The target is a flavin reductase from Actinoplanes, in the form of this sequence: MTVCQAAGLAHQPNPCTYDCRGCGEPWPCGRARAYLLATNDRVSLLLRMAIELEEASLVLTGEDLYQRFVLWAREGSPTG
The binder is a 77-residue miniprotein, and its starting design is: MDLIEILIEKLEEILKIIRKKMKKKNIAKAKKKRLREIKALVEEILENADTDSNIDEELLKEAIKKADALEKIIKKA

The two are predicted to dock like this:
């Protein structure tokens, strides 16, 4: 496992809070977004984000989940 | 069956499930909004899949795996 792979793995969501396990920011954080864009084709990325959106809906309330999980991936931007 | 055809069939099945869930009378507004957004996303993927005939086999297998996972989650919701 390379250092780059380890860094990407460190920026994964906490399944109970959807905060980033690596930096504590709301997942997907900026580092996670950059990693996901660099390591996924567009179709797989969009489908993964839809999965994460539905999973997050079980623990997150009062938030625009589509904007958080999907919109940046559709636009190809690591920043929200 | 070609991997791209399998992916398309899975995505169309997801759309069918979403349409059925959105027709329920007592569906929560937030859930209906999420389903509408996911439906639009899946429709966009389908539109682009017809035009990209040279997708790598490993990428197609990964996309099919993700589509299967999405289908299961949407069915449970």
């Amino acid at each position: 496992m390379t250092v780059c792979q380890a860094a990407g793995l460190a920026h994964q969501p906490n399944p109970c809070t959807y905060d980033c396990r690596g930096c504590g920011e709301p997942w997907p954080c900026g580092r996670a977004r950059a990693y996901l864009l660099a390591t996924n084709d567009r179709v797989s990325l969009l489908l993964r984000m839809a999965i994460e959106l539905e999973e997050a809906s079980l623990v997150l309330t009062g938030e625009d989940l589509y904007q958080r999980f999907v919109l940046w991936a559709r636009e190809g931007s690591p920043t929200g | 069956m070609d991997l791209i055809e399998i992916l398309i069939e899975k995505l169309e099945e997801i759309l069918k499930i979403i349409r059925k869930k959105m027709k329920k009378k007592n569906i929560a507004k937030a859930k209906k909004k999420r389903l509408r957004e996911i439906k639009a996303l899946v429709e966009e993927i389908l539109e682009n899949a017809d035009t990209d005939s040279n997708i790598d086999e490993e990428l197609l297998k990964e996309a099919i795996k993700k589509a299967d996972a999405l289908e299961k989650i949407i069915k449970k919701a």
Every structure and every binding outcome below is a prediction computed from modeled complexes of target and binder, not a measurement.

## Mutant 1: isoleucine 55 to methionine

Is the mutant carrying isoleucine 55 to methionine, a loop substitution, worth synthesizing if the goal is tighter predicted binding than the starting design, the first incumbent?

Yes, likely worth it: predicted binding improves, and this mutant becomes the incumbent. Isoleucine 55 has no lasting contact with the target, whereas Met55 rests against the target's Val43. A plausible reason is that methionine's longer, flexible, nonpolar chain can meet a nonpolar neighbor that isoleucine does not.

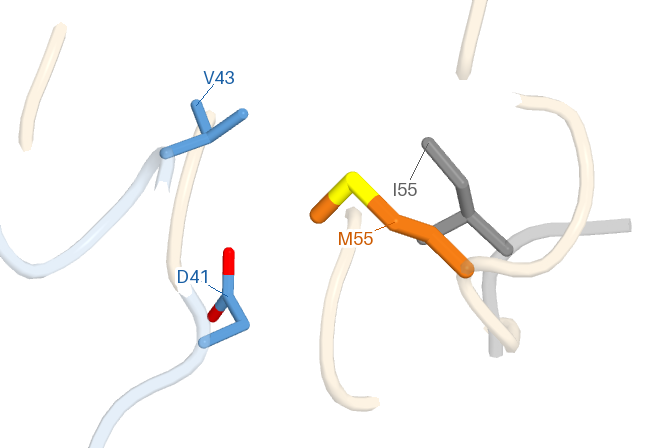
Close-up of isoleucine 55 to methionine, with the old side chain in gray, the new one in orange, and target residues Asp41 and Val43 in blue. Here and below, any dashes link polar atoms that lie close in one sampled model; the text follows the consensus of the predictions, so the two can differ.

## Mutant 2: isoleucine 38 to leucine, asparagine 48 to serine

What happens to binding of the target when the binder carries isoleucine 38 to leucine and asparagine 48 to serine, both on helix 2?

Binding probably stays level, so the incumbent stands. Leu38 keeps the old contact with target Glu54, and Ser48 gains a hydrogen bond to target Arg42. Elsewhere, however, binder Arg34 loses its salt bridge to Glu54 and its contact with Leu53, while binder Leu41 trades Arg74 for Ala50. The gains and losses may simply offset each other.

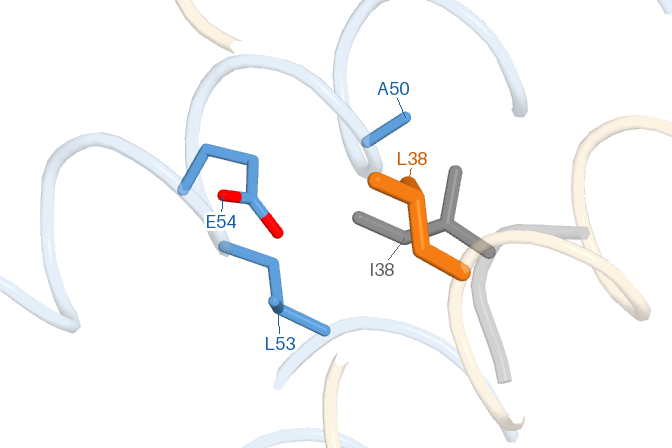
Close-up of isoleucine 38 to leucine, with target residues Ala50, Leu53 and Glu54.

## Mutant 3: alanine 40 to arginine

Is binding lost with alanine 40 to arginine, on helix 2?

Yes, predicted binding declines, and the incumbent stays. Neither Ala40 nor Arg40 holds a contact with the target, so the substitution buys nothing directly. What disappears is a neighbor's interaction: the salt bridge between binder Glu44 and target Arg42. The added positive charge may disturb that pairing, though this is only an inference.

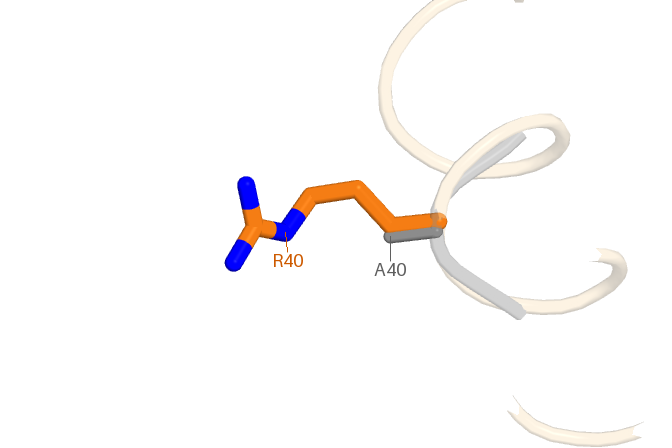
Close-up of alanine 40 to arginine, where no target residue is close enough to be drawn.

## Mutant 4: glutamate 44 to alanine, isoleucine 45 to alanine

What's the binding verdict on glutamate 44 to alanine with isoleucine 45 to alanine, side by side on helix 2?

Indifferent: no real change is predicted, and the incumbent stays. Glu44 forms salt bridges with target Arg42 and Arg74; Ala44 cannot, and touches Leu46 instead. Ala45 still reaches Val43, Leu46 and Leu47, as isoleucine does. Binder Leu11 also picks up Leu47. Such new nonpolar contacts may compensate for the lost charge pairs, but the mutant does not separate the two substitutions.

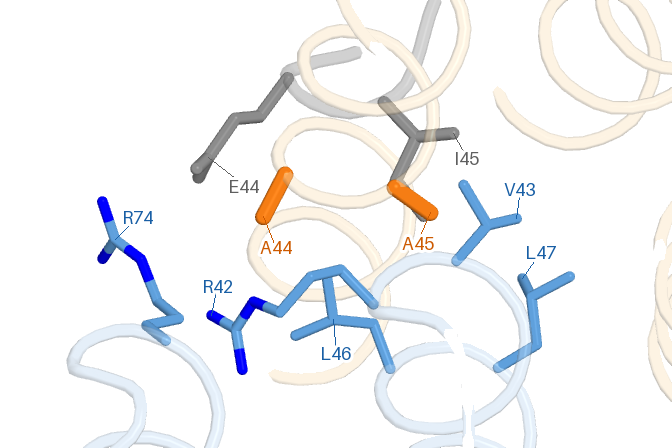
Close-up of glutamate 44 and isoleucine 45, both to alanine, with target residues Arg42, Val43, Leu46, Leu47 and Arg74.

## Mutant 5: isoleucine 45 to alanine, isoleucine 73 to methionine

Is a mutant with isoleucine 45 to alanine on helix 2 and isoleucine 73 to methionine on helix 3 worth synthesizing if the goal is tighter predicted binding?

No, it is predicted to bind worse, and the incumbent stays. The contacts give little warning: Ala45 still meets target Val43, Leu46 and Leu47, and Met73 still meets Ile51, Glu54 and Glu55. Alanine's smaller side chain may fill less space against the target, but the pair leaves open which substitution costs more.

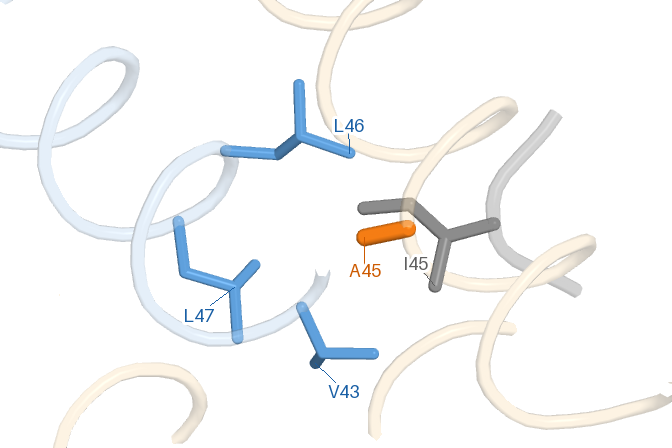
Close-up of isoleucine 45 to alanine, with target residues Val43, Leu46 and Leu47.

## Mutant 6: leucine 7 to aspartate

What happens to binding when leucine 7, on helix 1, becomes aspartate?

Binding probably deteriorates, and the incumbent is kept. Leu7 sits at the edge of the interface, only just reaching target Val43. Asp7 does not reach it, and binder Met55 lets go of the same valine. A likely reason is that a charged side chain is poorly suited to nonpolar surroundings.

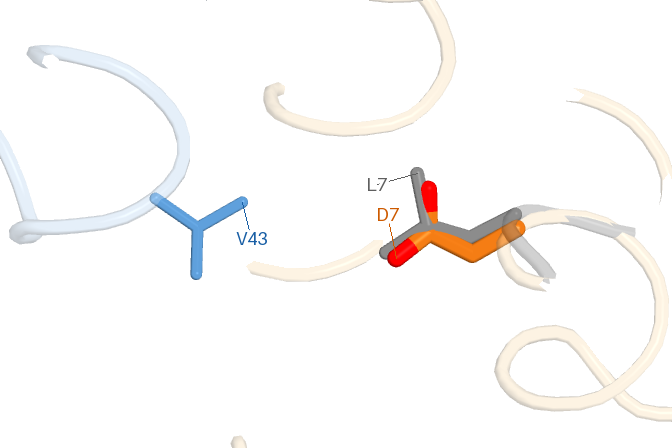
Close-up of leucine 7 to aspartate, with target residue Val43.

## Mutant 7: leucine 41 to phenylalanine

Is binding lost with leucine 41 to phenylalanine, on helix 2?

Yes, and by a large margin in the prediction; the incumbent stays. Leu41 lies against target Leu46, Val70 and Arg74. Phe41 keeps the first two, gives up Arg74 and adds Ala50. One exchanged contact hardly accounts for so large a drop. The bulkier aromatic ring may fit badly in a space that suits leucine.

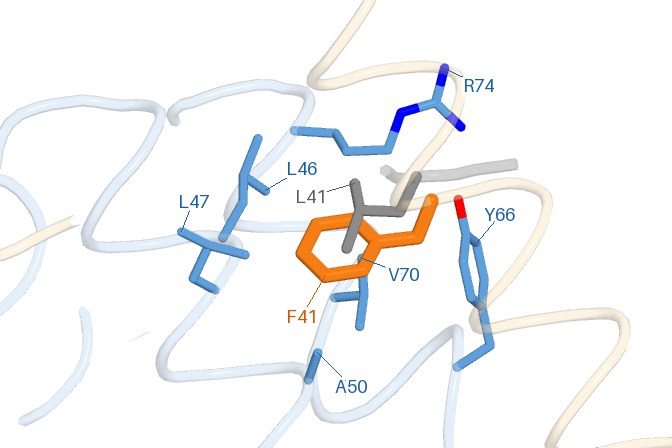
Close-up of leucine 41 to phenylalanine, with target residues Leu46, Leu47, Ala50, Tyr66, Val70 and Arg74.

## Mutant 8: glutamate 44 to arginine

What's the binding verdict on glutamate 44 to arginine, on helix 2?

Unfavorable: weaker binding is predicted, and the incumbent stays. Glu44 pairs with two positive target residues, Arg42 and Arg74. Arg44 loses both salt bridges and lies against Arg74, like charge beside like charge. Repulsion is the natural inference. The earlier double mutant with Ala44 held level, which suggests that adding a positive charge here is riskier than removing the negative one.

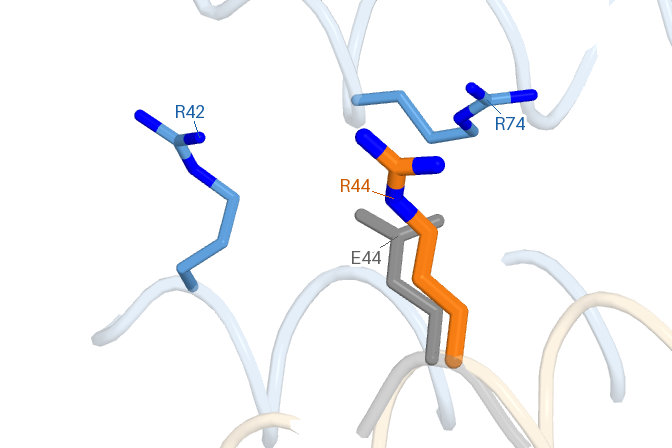
Close-up of glutamate 44 to arginine, with target residues Arg42 and Arg74.

## Mutant 9: arginine 34 to proline, leucine 70 to valine

Is the mutant with arginine 34 to proline on helix 2 and leucine 70 to valine on helix 3 worth synthesizing?

No, it is predicted to bind far worse, and the incumbent stays. Arg34 touches target Leu53 and Ser57 and forms a salt bridge with Glu54; Pro34 retains only faint contact with Leu53 and Glu54. Val70 keeps Ile51 but loses Ala50. Proline tends to disrupt helices, so it is a reasonable suspect, but the two substitutions are not separated.

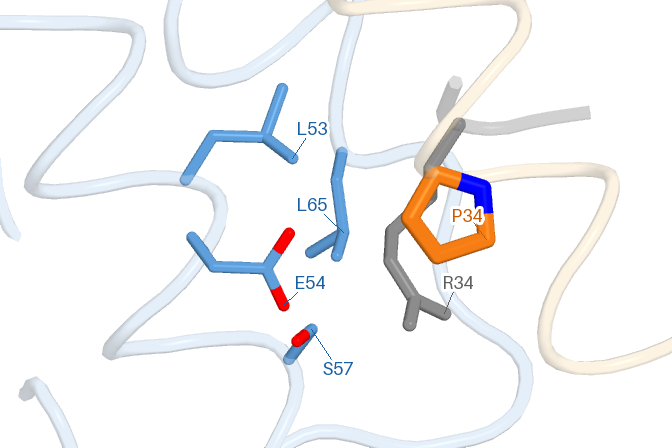
Close-up of arginine 34 to proline, with target residues Leu53, Glu54, Ser57 and Leu65.

## Mutant 10: isoleucine 73 to tyrosine

What happens to binding when isoleucine 73, on helix 3, becomes tyrosine?

Binding probably deteriorates badly, and the incumbent stays. Yet the contact list looks richer: Tyr73 keeps target Ile51, Glu54 and Glu55, and adds a hydrogen bond to Glu55. The contacts therefore do not explain the result. Tyrosine's greater bulk may be hard to accommodate, which is a guess. An extra hydrogen bond is no guarantee of better predicted binding.

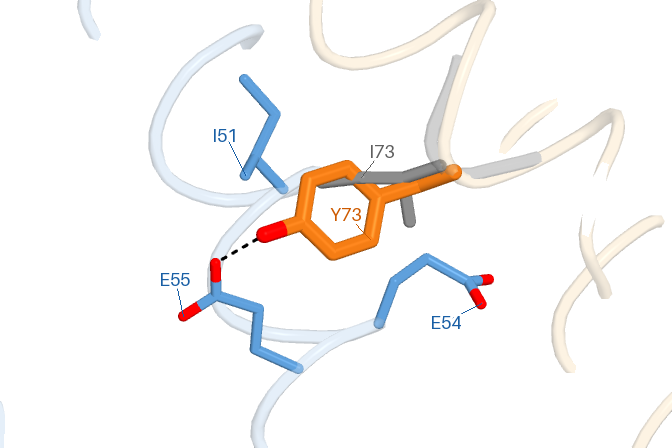
Close-up of isoleucine 73 to tyrosine, with target residues Ile51, Glu54 and Glu55.

## Mutant 11: alanine 77 to glutamate

Is binding lost with alanine 77 to glutamate, at the binder's last residue?

No, it is probably preserved, neither better nor worse, so the incumbent stays. Ala77 makes only marginal contact with target Glu54, and Glu77 places a negative charge near that negative residue. That is unfavorable on paper, but a chain end may be free enough to make the cost small.

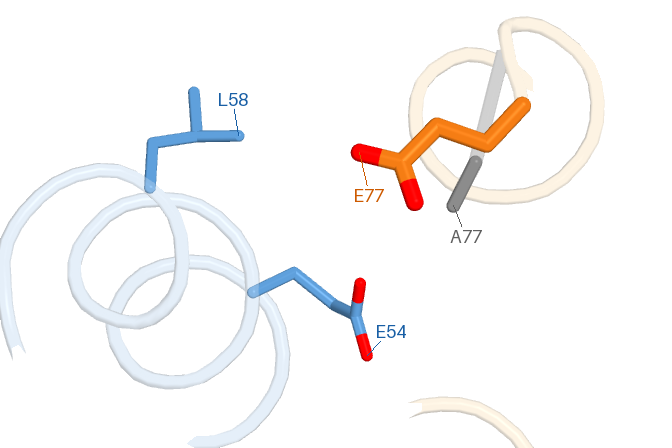
Close-up of alanine 77 to glutamate, with target residues Glu54 and Leu58.

## Mutant 12: leucine 59 to asparagine, lysine 66 to leucine

What's the binding verdict on leucine 59 to asparagine with lysine 66 to leucine, both on helix 3?

Favorable: stronger binding is predicted, and this mutant becomes the incumbent. Asn59 keeps leucine's contact with target Asp41. Lys66 touches Leu47 and Arg48; Leu66 holds both and adds Ser44 and Ile51. Binder Glu62 also gains a salt bridge with Arg48. A nonpolar side chain plausibly suits the Leu47 and Ile51 surface better than a charged one, but the pair shares the credit.

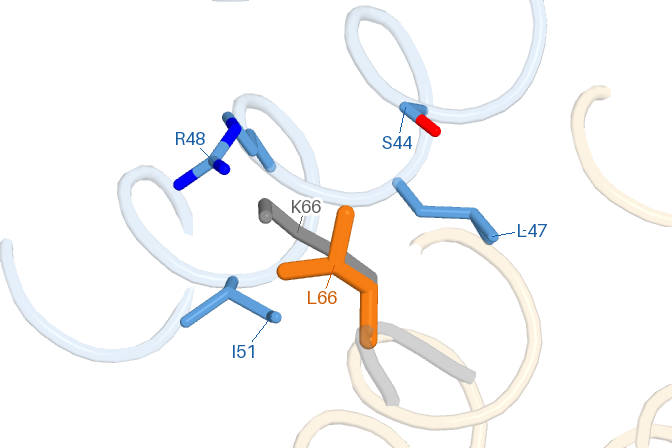
Close-up of lysine 66 to leucine, with target residues Ser44, Leu47, Arg48 and Ile51.

## Mutant 13: glutamate 37 to methionine, leucine 41 to alanine

Is a mutant with glutamate 37 to methionine and leucine 41 to alanine, both on helix 2, worth synthesizing?

No, it is predicted to bind far worse than the new incumbent, which stays. Glu37 touches target Tyr66 but sits near the like-charged Asp64; Met37 avoids that clash of charge and touches Leu65 and Tyr66. Ala41 keeps only Val70, losing Leu46 and Arg74. The shortened side chain at 41 may outweigh any gain at 37, though this pair alone cannot show it.

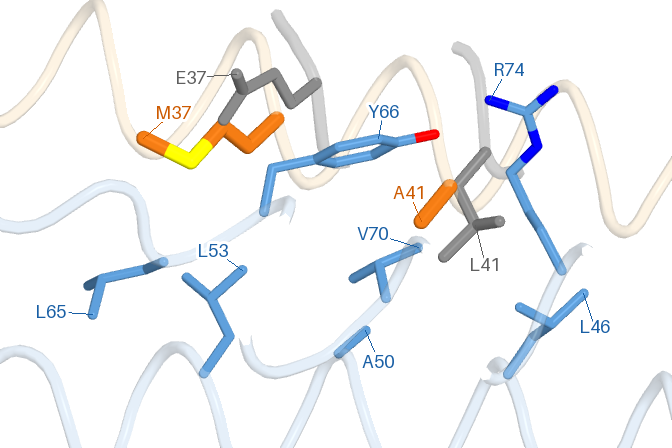
Close-up of glutamate 37 to methionine and leucine 41 to alanine, with target residues Leu46, Ala50, Leu53, Leu65, Tyr66, Val70 and Arg74.

## Mutant 14: isoleucine 45 to alanine

What happens to binding when isoleucine 45 alone becomes alanine?

Binding probably deteriorates, and the incumbent stays. Ala45 keeps target Leu46 and Leu47 but loses Val43. Binder Leu11 gains Leu47, which does not seem to make up the difference. The smaller side chain probably buries less nonpolar surface. The cost may depend on context, since the earlier pairing with Ala44 held level against a different incumbent.

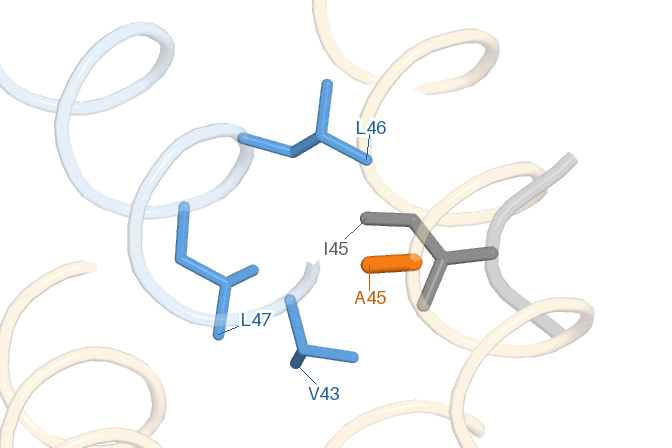
Close-up of isoleucine 45 to alanine on its own, with target residues Val43, Leu46 and Leu47.

## Mutant 15: glutamate 62 to arginine, alanine 69 to lysine

Is binding lost with glutamate 62 to arginine and alanine 69 to lysine, both on helix 3?

No, it is probably preserved, without a gain, and the incumbent stays. Glu62 pairs with target Arg48; Arg62 pairs with Asp41 instead and touches Ser44. Lys69 makes a firmer contact with Ile51 than Ala69 does. Trading one salt bridge for another may explain the even result.

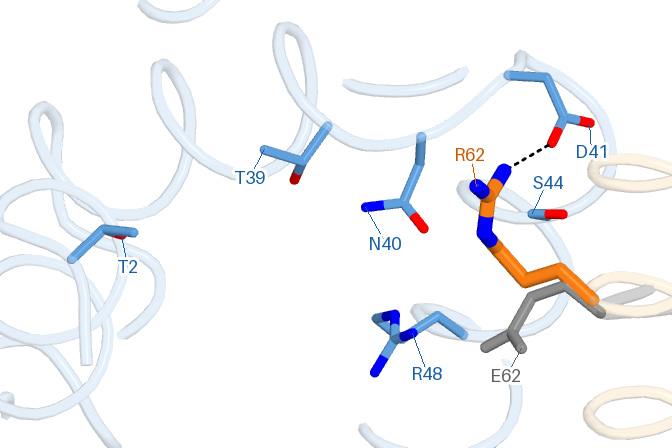
Close-up of glutamate 62 to arginine, with target residues Thr2, Thr39, Asn40, Asp41, Ser44 and Arg48.

## Mutant 16: leucine 41 to alanine

What's the binding verdict on leucine 41 to alanine by itself?

Unfavorable: much weaker binding is predicted, and the incumbent stays. Ala41 again keeps target Val70 and loses Leu46 and Arg74. Binder Glu44 also drops its salt bridge with Arg42. With Glu37 intact, the large predicted loss remains, so this substitution is enough to cause one. Alanine is probably too small here, just as phenylalanine may be too large.

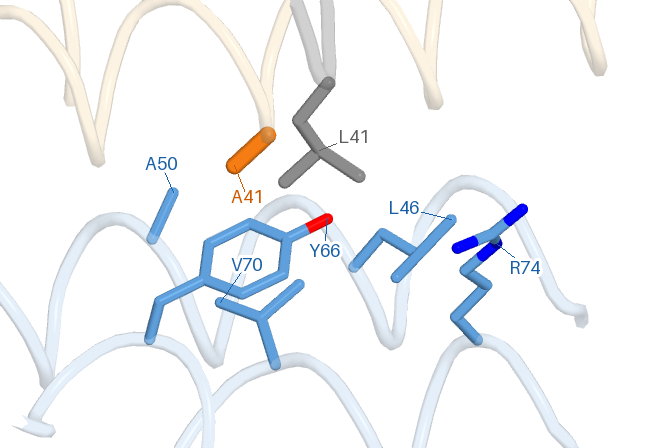
Close-up of leucine 41 to alanine, with target residues Leu46, Ala50, Tyr66, Val70 and Arg74.

## Mutant 17: glutamate 62 to glutamine

Is the mutant with glutamate 62 to glutamine, on helix 3, worth synthesizing if the goal is tighter predicted binding?

Probably not; predicted binding looks unchanged, and the incumbent stays. Gln62 gives up the salt bridge with target Arg48 but hydrogen-bonds to Asn40, Ser44 and Arg48. Neutral polar contacts may stand in for the charge pair here.

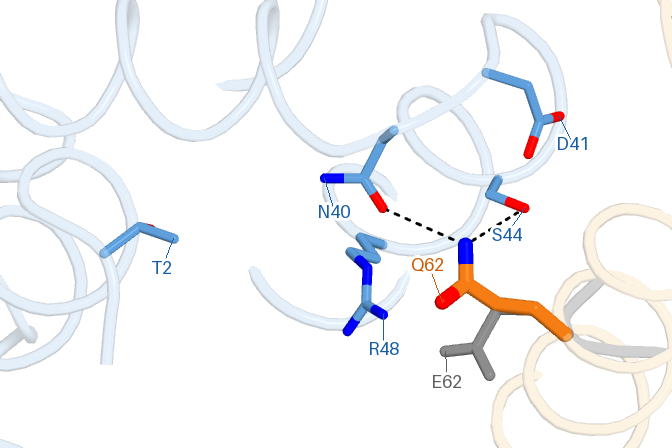
Close-up of glutamate 62 to glutamine, with target residues Thr2, Asn40, Asp41, Ser44 and Arg48.

## Mutant 18: glutamate 58 to leucine

What happens to binding when glutamate 58, on helix 3, becomes leucine?

Binding probably stays level, and the incumbent stays. Neither side chain holds a lasting contact with the target, which fits the absence of any clear effect.

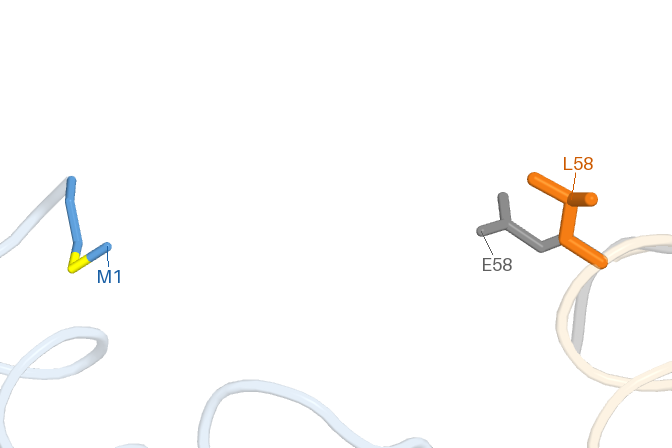
Close-up of glutamate 58 to leucine, with target residue Met1.

## Mutant 19: isoleucine 45 to alanine, glutamate 62 to arginine

Is binding lost with isoleucine 45 to alanine on helix 2 plus glutamate 62 to arginine on helix 3?

Yes, predicted binding declines, and the incumbent stays. Ala45 loses target Val43, as it does alone. Arg62 exchanges the Arg48 salt bridge for one with Asp41 and adds a hydrogen bond to Ser44. Because Ala45 alone is also predicted to weaken binding, it is the likelier source of the loss.

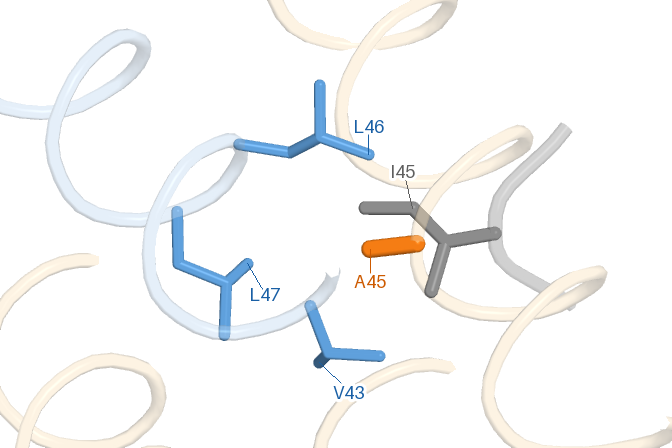
Close-up of isoleucine 45 to alanine, with target residues Val43, Leu46 and Leu47.

## The best design and what this target wants

The best design is the incumbent from mutant 12, carrying Met55, Asn59 and Leu66, with predicted binding far better than the start: MDLIEILIEKLEEILKIIRKKMKKKNIAKAKKKRLREIKALVEEILENADTDSNMDEENLKEAIKLADALEKIIKKA

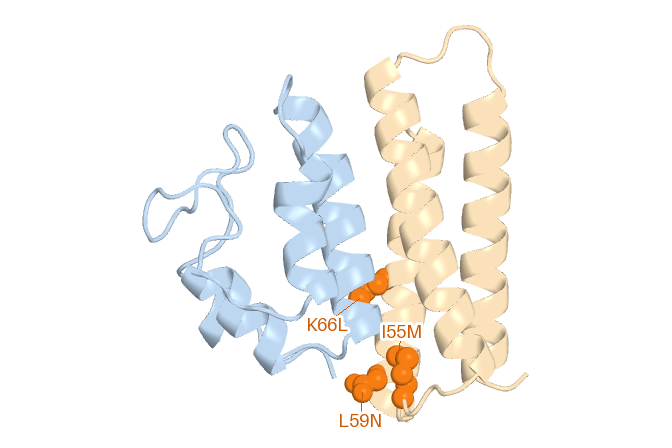
The whole final complex, with the target in pale blue, the binder in pale orange, and the side chains that differ from the start as orange spheres.

The predictions favor a nonpolar core of well-matched size. Position 41 is the most clearly tested: leucine is favored, while alanine and phenylalanine both cost a great deal. Position 45 favors isoleucine over alanine, with some dependence on context. Methionine is favored at 55, where it reaches Val43. Leucine at 66 suits the surface around Leu47 and Ile51, though its benefit was seen only together with Asn59.

Around this core, charge matters. Position 44 faces target Arg42 and Arg74, so arginine is best avoided there; glutamate suits the site, but the level result with two alanines means it is not proven essential. Position 62 tolerates glutamate, glutamine and, less directly tested, arginine.

The predictions also advise against tyrosine at 73, aspartate at 7 and arginine at 40. Proline at 34 is a poor bet, although it was tried only alongside valine at 70. Positions 58 and 77 appear to matter little. The broader lesson is to fill the nonpolar surface with side chains that fit, match charges around it, and not to count contacts as proof of binding.